The target was an F5/8 type C domain-containing protein from a Deltaproteobacteria bacterium.

Target sequence: MSGQLLNVTRSILTVTGNANLSSWQAGKDALDVLGYAGVRFDFGLKVYVLQGVTSPDVTVKLYTSMYNDDNDGTWVLLGSFAQVTASNTTKTLSVTSGVLRYVKWKIEYTDMTLVSFEVLGVAW

Starting minibinder sequence: FNNFLSKEQLVKALSNMSPRQREQFVAQLREKMGAGEGIASTKPAHQRAFERMIDEALRRVEEAEQ

The two are predicted to dock like this:
Amino acid sequence: MSGQLLNVTRSILTVTGNANLSSWQAGKDALDVLGYAGVRFDFGLKVYVLQGVTSPDVTVKLYTSMYNDDNDGTWVLLGSFAQVTASNTTKTLSVTSGVLRYVKWKIEYTDMTLVSFEVLGVAW
Amino acid sequence: FNNFLSKEQLVKALSNMSPRQREQFVAQLREKMGAGEGIASTKPAHQRAFERMIDEALRRVEEAEQ
């Protein structure tokens, strides 16, 4: 079985910083991964642009749930990409268990005014 | 209007994107910078300079690919 491509962000996404120092993908926009045959997911993060005031950083995390609602309590941390401190940076995250029906992103940051990124993956 | 991106940073970022990704990124950037309507705290001259920088960066990247 060759790997199946997926795009958690669906497109390149641009996010501006806020006072809560984090931003969530809306649950209704989460990627539905029901029906993928594999049990392994290899995710890739590409940060194209990272701008901030002094020393910006971004940490992208993936969460999973059986439901695509906006109740943050239903989403379980699946894994975290290593922190990004520069534009044009790639990180990977491999997951071998625990992926439920839906996957969405969260970004956590400091000193960030703007970030542009994409999260792709392969399901095996 | 250098608070977010220099021309060189923008060209480098765009060069790492597909044409479709460039369109999506530029549309999102313009939305965030208030280029569509309702530019709340940004002076119009700064918005026009930013728009010109985007257009110049796109032309430079697209021509380099031809």

All structures and binding outcomes described here were predicted by computation, and none was measured.

## Round 1: Gln9

The first replacement was Gln9→Arg, in the binder's first helix, where the glutamine hydrogen-bonded to the target's Gln51. By the model, the variant was much less likely to bind than the starting design, and it had no reliable pose. Arginine is longer and positively charged, and may have fitted poorly where a neutral amide had served.

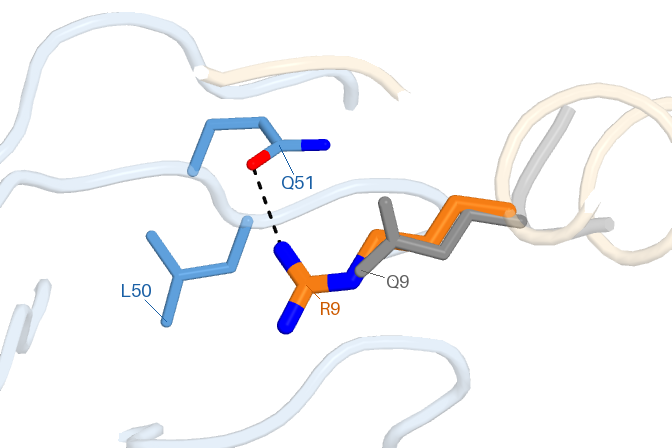
Gln9→Arg beside the target's Leu50 and Gln51, with the old side chain in gray, the new one in orange and target residues in blue. Only one of the repeated predictions is pictured each time, with dashes for its possible hydrogen bonds; only those that persist from model to model count as bonds in the text.

## Round 2: Gln9, Gln21 and Phe25

Gln9→Tyr + Gln21→Trp + Phe25→Val changed two helices. Besides Gln9's bond to Gln51, this affected Gln21, which hydrogen-bonded to the target's Tyr48 and Glu118, and Phe25, which lay against its Ile12, Val49 and Ser116. The predicted chance of binding fell sharply, and no dependable complex emerged. Losing the amides or shrinking the hydrophobic side chain could each have contributed.

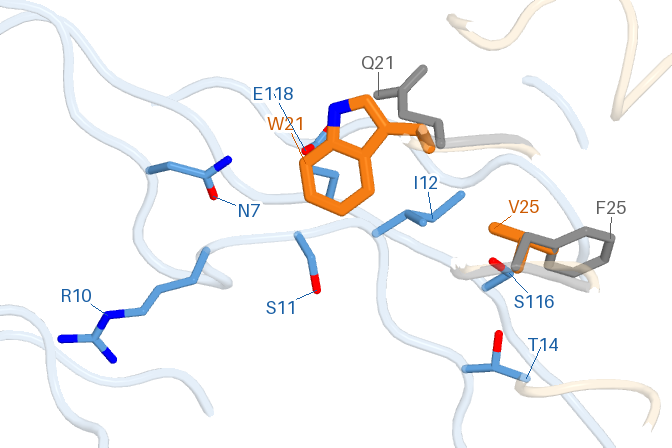
Gln21→Trp and Phe25→Val, laid onto the earlier pose, near target residues including Ile12, Ser116 and Glu118.

## Round 3: Leu5, Gln21 and Leu29

Next came Leu5→Thr + Gln21→Trp + Leu29→Ile. Leu5, in the binder's N-terminal loop, rested on the target's Gln51, Gln21 bonded to Tyr48 and Glu118, and Leu29 in the second helix only grazed Leu114. The model judged this combination far less likely to bind and could not place it with confidence. Tryptophan may have been too bulky for Gln21's site, but its effect was not separated from the others.

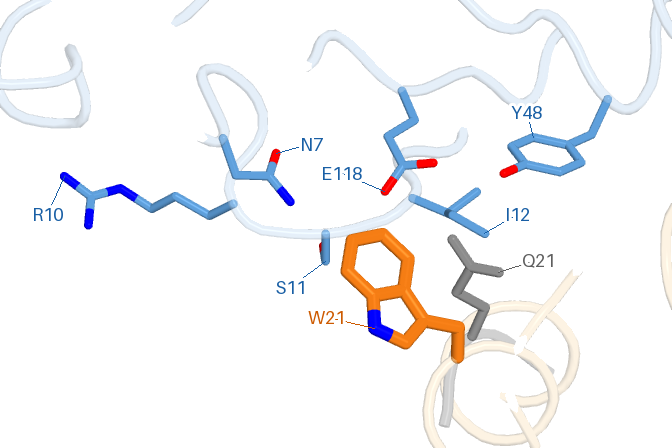
Gln21→Trp near target residues including Ile12, Tyr48 and Glu118.

## Round 4: Lys32

Lys32→Arg altered a second-helix residue that lay across the target's Thr14 and Thr16. Although the charge was preserved, binding became much less likely in the model, and the pose was uncertain. Charge alone was evidently insufficient, and arginine's broad guanidinium group perhaps sat poorly on the threonines.

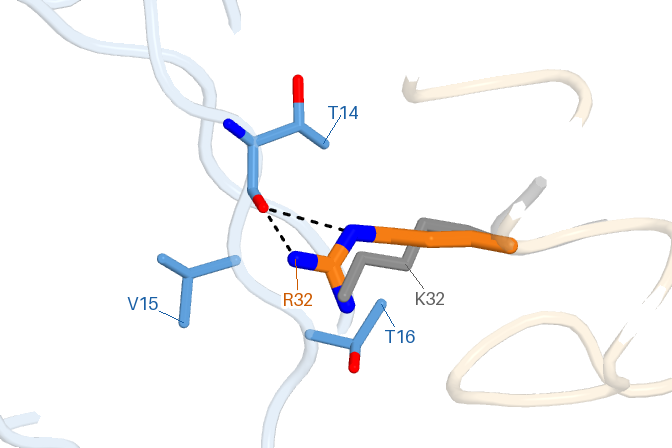
Lys32→Arg beside the target's Thr14, Val15 and Thr16.

## Round 5: Phe4, Gln9 and Gln21

In Phe4→Leu + Gln9→Met + Gln21→Ala, the binder gave up a loop aromatic that touched the target's Leu114 and the glutamines that bonded to Gln51, Tyr48 and Glu118. The variant was less likely to bind, by the model, so the starting sequence remained the working design. No trustworthy pose was available to show why, though none of the new side chains could form the glutamines' hydrogen bonds.

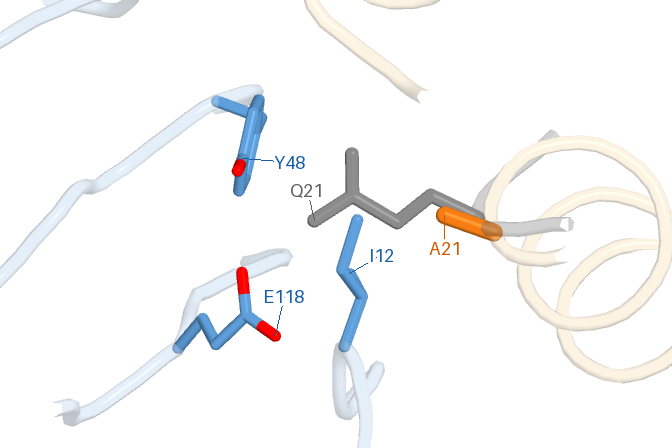
Gln21→Ala with the target's Ile12, Tyr48 and Glu118.

## Round 6: Phe4

Phe4→Trp enlarged the ring that rested on the target's Leu114. The model rated this variant more likely to bind, and it became the working design. Trp4 kept the contact with Leu114 and also reached Thr16. Elsewhere, the binder's Gln21 gained contact with Ile12, its Leu29 settled against Leu114, and its Glu37 hydrogen-bonded to Thr16. The larger indole probably covered more target surface and helped seat the neighboring parts of the binder.

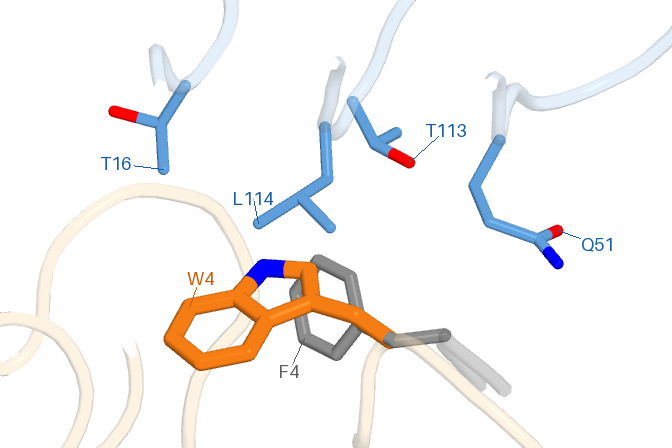
Phe4→Trp among the target's Thr16, Gln51, Thr113 and Leu114.

## Round 7: Leu5

Leu5→Glu put an acidic group where leucine lay against the target's Val49 and Gln51. Predicted binding became less likely than for the working design, and the replacement was dropped. Glu5 made no consistent contact with the target. The binder's Ala13 gained contact with Tyr48, but Trp4 left Leu114, and Gln9 and Lys32 lost their hydrogen bonds to Gln51 and the Thr14 backbone. A carboxylate is costly to bury beside a valine, which may explain the lost contact.

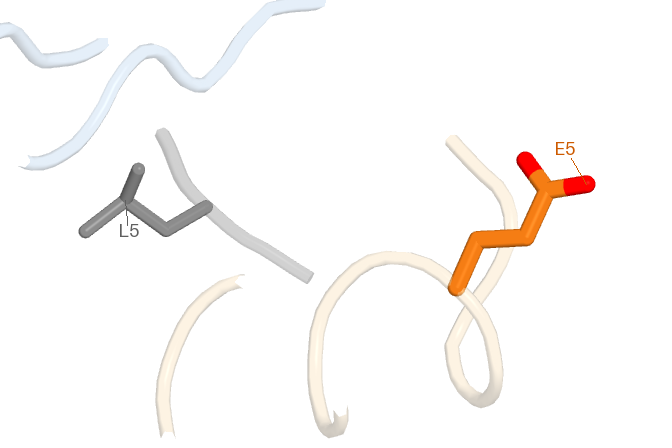
Leu5→Glu, with the old binder laid onto the new pose and no target residue near enough to draw.

## Round 8: Trp4, Phe25 and Leu29

Trp4→Phe + Phe25→Tyr + Leu29→His changed the residues covering the target's Thr16 and Leu114 (Trp4), Val49 and Ser116 (Phe25), and Leu114 again (Leu29). The result was far less likely to bind, according to the model, and lacked a credible pose. Phe4 had already been less favorable than tryptophan, while the separate effects of Tyr25 and His29 remained unknown.

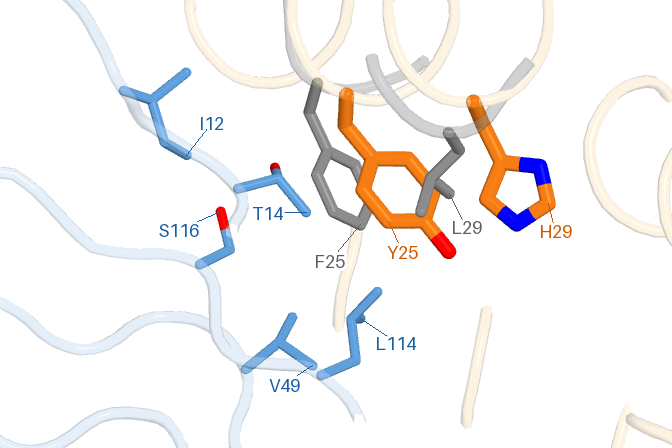
Phe25→Tyr and Leu29→His, laid onto the earlier pose, near target residues including Val49, Leu114 and Ser116.

## Round 9: Gln28

Gln28→Thr shortened a second-helix side chain that hydrogen-bonded to the backbone of the target's Ile12 and Thr14, and also bonded to and lay against the Thr14 side chain. The modelled likelihood of binding dropped steeply, leaving no well-defined complex. Glutamine's amide can both donate and accept hydrogen bonds at some distance from the helix. Threonine is polar too, but probably could not reach the same partners.

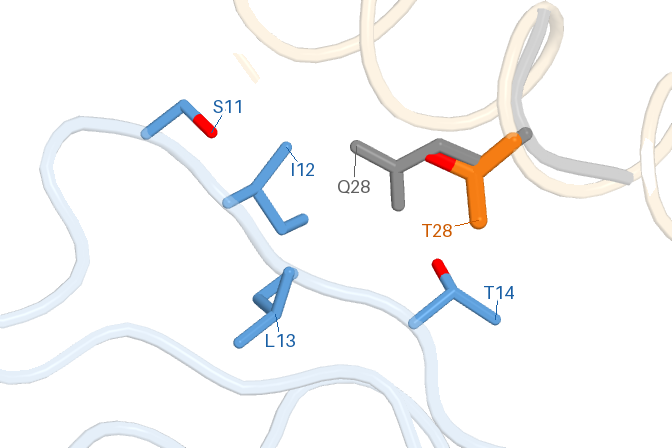
Gln28→Thr, laid onto the earlier pose, beside target residues Ser11 through Thr14.

## Round 10: Lys32

Lys32→Tyr replaced a lysine that lay over the target's Thr14 and Thr16 and hydrogen-bonded to the Thr14 backbone. This variant was predicted to be much less likely to bind, and its placement was unreliable. Together with the arginine result, this suggested that the site accommodated large, flat groups poorly.

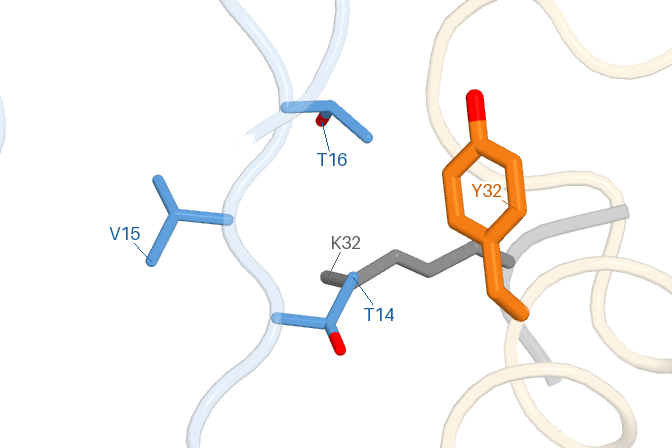
Lys32→Tyr next to the target's Thr14, Val15 and Thr16.

## Round 11: Asn3

Asn3→Pro changed a residue in the binder's N-terminal loop that had no lasting contact with the target. Binding was more likely, by the model, and Pro3 joined Trp4 in the working design. The proline made no steady contact either, and the binder's Gln9 lost its hydrogen bond to Gln51, so the contacts did not explain the gain. One possibility is that proline's restricted backbone stiffened the loop just ahead of Trp4.

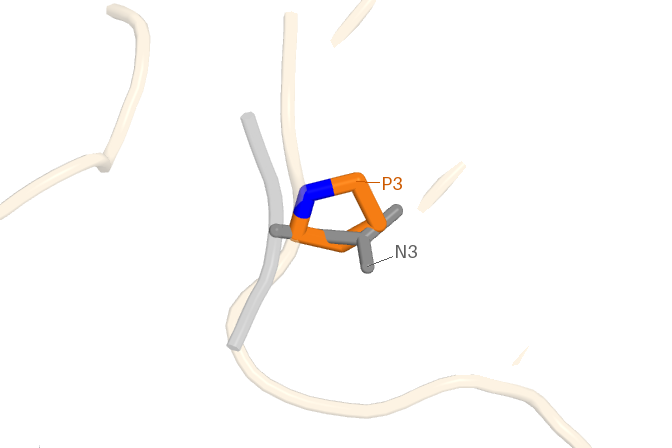
Asn3→Pro, with no target residue close enough to be drawn.

## Round 12: Leu29

Leu29→Tyr placed an aromatic ring where leucine touched the target's Leu114. The model found the variant far less likely to bind, and the working design kept leucine. Tyr29 still contacted Leu114, but the binder's Phe25 lost Val49, and its Lys32 lost both packing and hydrogen bonding with Thr14. With these neighbors, the larger ring seemed to disturb how the helix lay on the target.

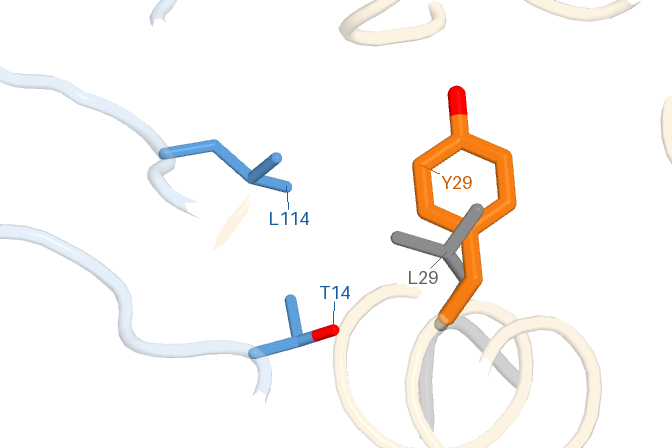
Leu29→Tyr with the target's Thr14 and Leu114.

## Round 13: Leu5, Gln9 and Phe25

Leu5→Ile + Gln9→Met + Phe25→Ile came next. Leu5 rested on the target's Gln51, Gln9 now only brushed that residue, and Phe25 covered Val49 and Ser116. The computed prospects of binding were much poorer, with no convincing pose. Isoleucine may have left a gap where the phenyl ring had been, although no single replacement could be blamed.

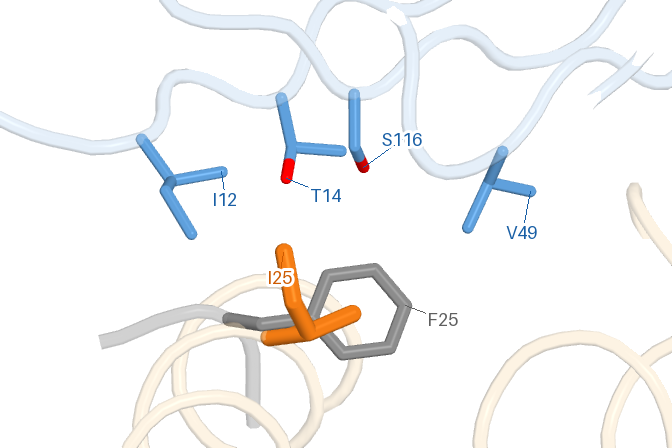
Phe25→Ile near the target's Ile12, Thr14, Val49 and Ser116.

## Round 14: Gln9, Asn16 and Gln28

Gln9→His + Asn16→Phe + Gln28→Tyr exchanged amides for rings. In the first helix, Gln9 lightly touched the target's Gln51, and Asn16 skimmed Tyr48 and Asn88. Gln28 bonded to Ile12 and Thr14 and lay against Leu13 and Thr14. By the model, the variant was far less likely to bind, and its position was unresolved. Losing Gln28 was a plausible cause, given round 9, but the other replacements may also have mattered.

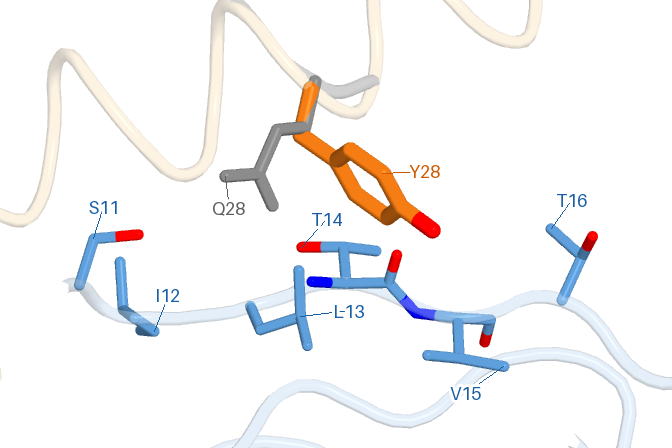
Gln28→Tyr, laid onto the earlier pose, beside target residues Ser11 through Thr16.

## Round 15: Leu5, Leu29 and Lys32

Leu5→Ile + Leu29→Tyr + Lys32→Ile involved the leucines touching the target's Gln51 and Leu114, respectively, and the lysine that covered Thr14 and Thr16 and bonded to the Thr14 backbone. The combination was more likely to bind, by the model, and all three replacements entered the working design.

The pose shifted. Ile5 lay against Val49 and Gln51 and hydrogen-bonded to Gln51 through its own backbone. Tyr29 touched Leu114, and Ile32 covered both threonines. The binder's Trp4 left Thr16 and Leu114 for Thr54 and Pro56, bonding to the Thr54 backbone, while Gln21 lost its bond to Tyr48.

Tyrosine alone had been strongly unfavorable at position 29, so its effect apparently depended on its surroundings. Trp4's move may have made room for it, and compact Ile32 may have suited the threonine methyl groups, but no single replacement could be credited.

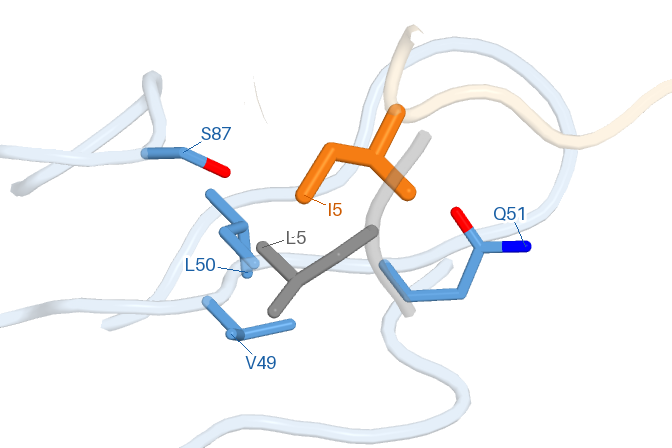
Leu5→Ile, with the old binder laid onto the new pose, near the target's Val49, Leu50, Gln51 and Ser87.

## Round 16: Ile39

Ile39→Val trimmed one carbon from a binder loop residue that rested on the target's Thr16 and Thr113. Small as the change was, the model considered binding much less likely and gave no reliable pose. Valine may have been too short to maintain that packing, though no contacts were available to confirm it.

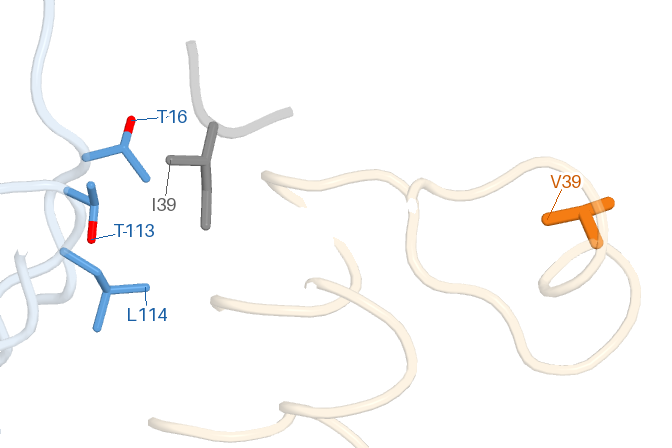
Ile39→Val, laid onto the earlier pose, beside the target's Thr16, Thr113 and Leu114.

## Round 17: Trp4

Trp4→Met removed the indole that now lay against the target's Leu50, Gly52, Thr54 and Pro56. This residue also hydrogen-bonded to the Thr54 backbone and, through its own backbone, to Gln51. The predicted likelihood of binding fell a long way. Met4 merely grazed Gln51, the binder's Ile5 lost its backbone bond to Gln51, and Ile39 came away from Thr16 and Thr113. Methionine lacks both the broad ring and its NH donor, so the loop probably lost its anchor.

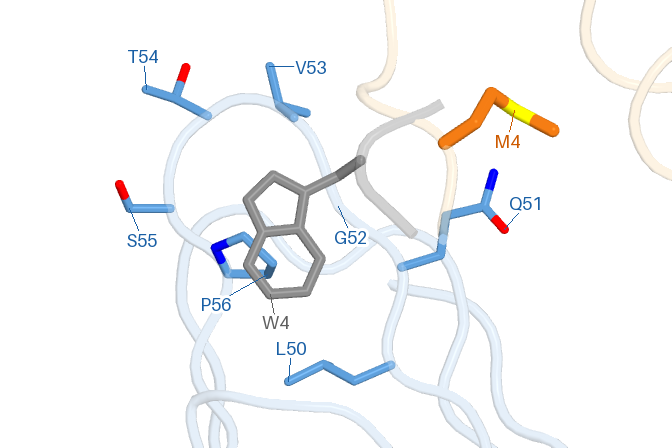
Trp4→Met beside target residues Leu50 through Pro56.

## Round 18: Gln28

Gln28→Leu substituted a nonpolar side chain of similar size for the amide that bonded to the target's Ile12 and Thr14 and lay against Leu13 and Thr14. The variant was much less likely to bind in the model, had no dependable pose and was discarded. As threonine and tyrosine had also been disfavored, the site appeared to need both glutamine's reach and its hydrogen-bonding pattern.

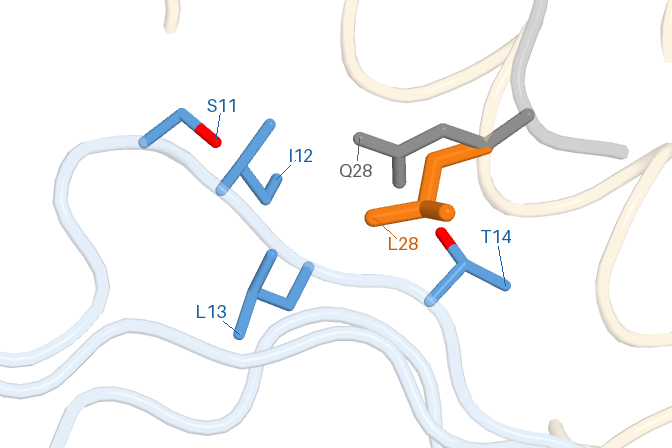
Gln28→Leu, laid onto the earlier pose, beside target residues Ser11 through Thr14.

## The final design

The best design came from round 15 and carried Asn3→Pro + Phe4→Trp + Leu5→Ile + Leu29→Tyr + Lys32→Ile. By the model, it was far more likely to bind than the starting design, and its interface was predicted with confidence.

Final sequence: FNPWISKEQLVKALSNMSPRQREQFVAQYREIMGAGEGIASTKPAHQRAFERMIDEALRRVEEAEQ

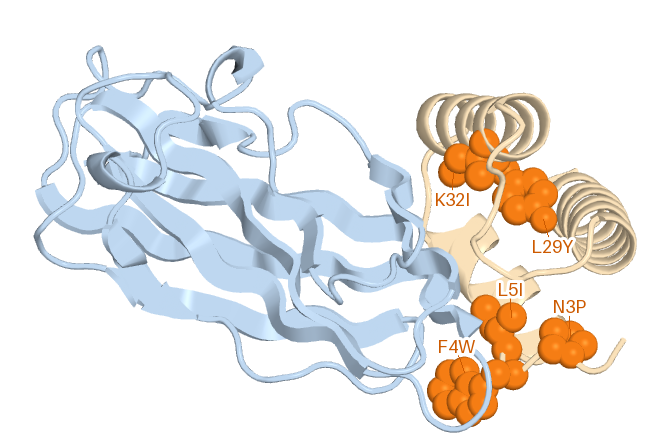
The whole final complex, with the target in pale blue, the binder in pale orange and side chains that differ from the start as orange spheres.

## What the predictions favored

In the binder's N-terminal loop, the predictions favored tryptophan at position 4, lying along the target between Leu50 and Pro56, and a branched hydrophobic residue at position 5 against Val49 and Gln51. Proline helped at position 3 without steady target contact. In the final pose, the first helix met the target's Tyr48 and Asn88, and the binder's Met17 covered Ile12 and Tyr48.

In the second helix, the clearest preference was for Gln28, bonded to the target's Ile12 and Thr14. Gln21, bonded to Glu118, and Phe25, over Val49 and Ser116, also looked worth keeping, though they were only changed in combinations. Tyr29 on Leu114 was favored only alongside Ile5 and Ile32. The target's patch of Thr14, Thr16 and Thr113 suited isoleucines at binder positions 32 and 39.

The predictions argued against smaller side chains at positions 4 and 39, glutamate at 5, arginine at 9, arginine or tyrosine at 32, and giving up the amide at 28.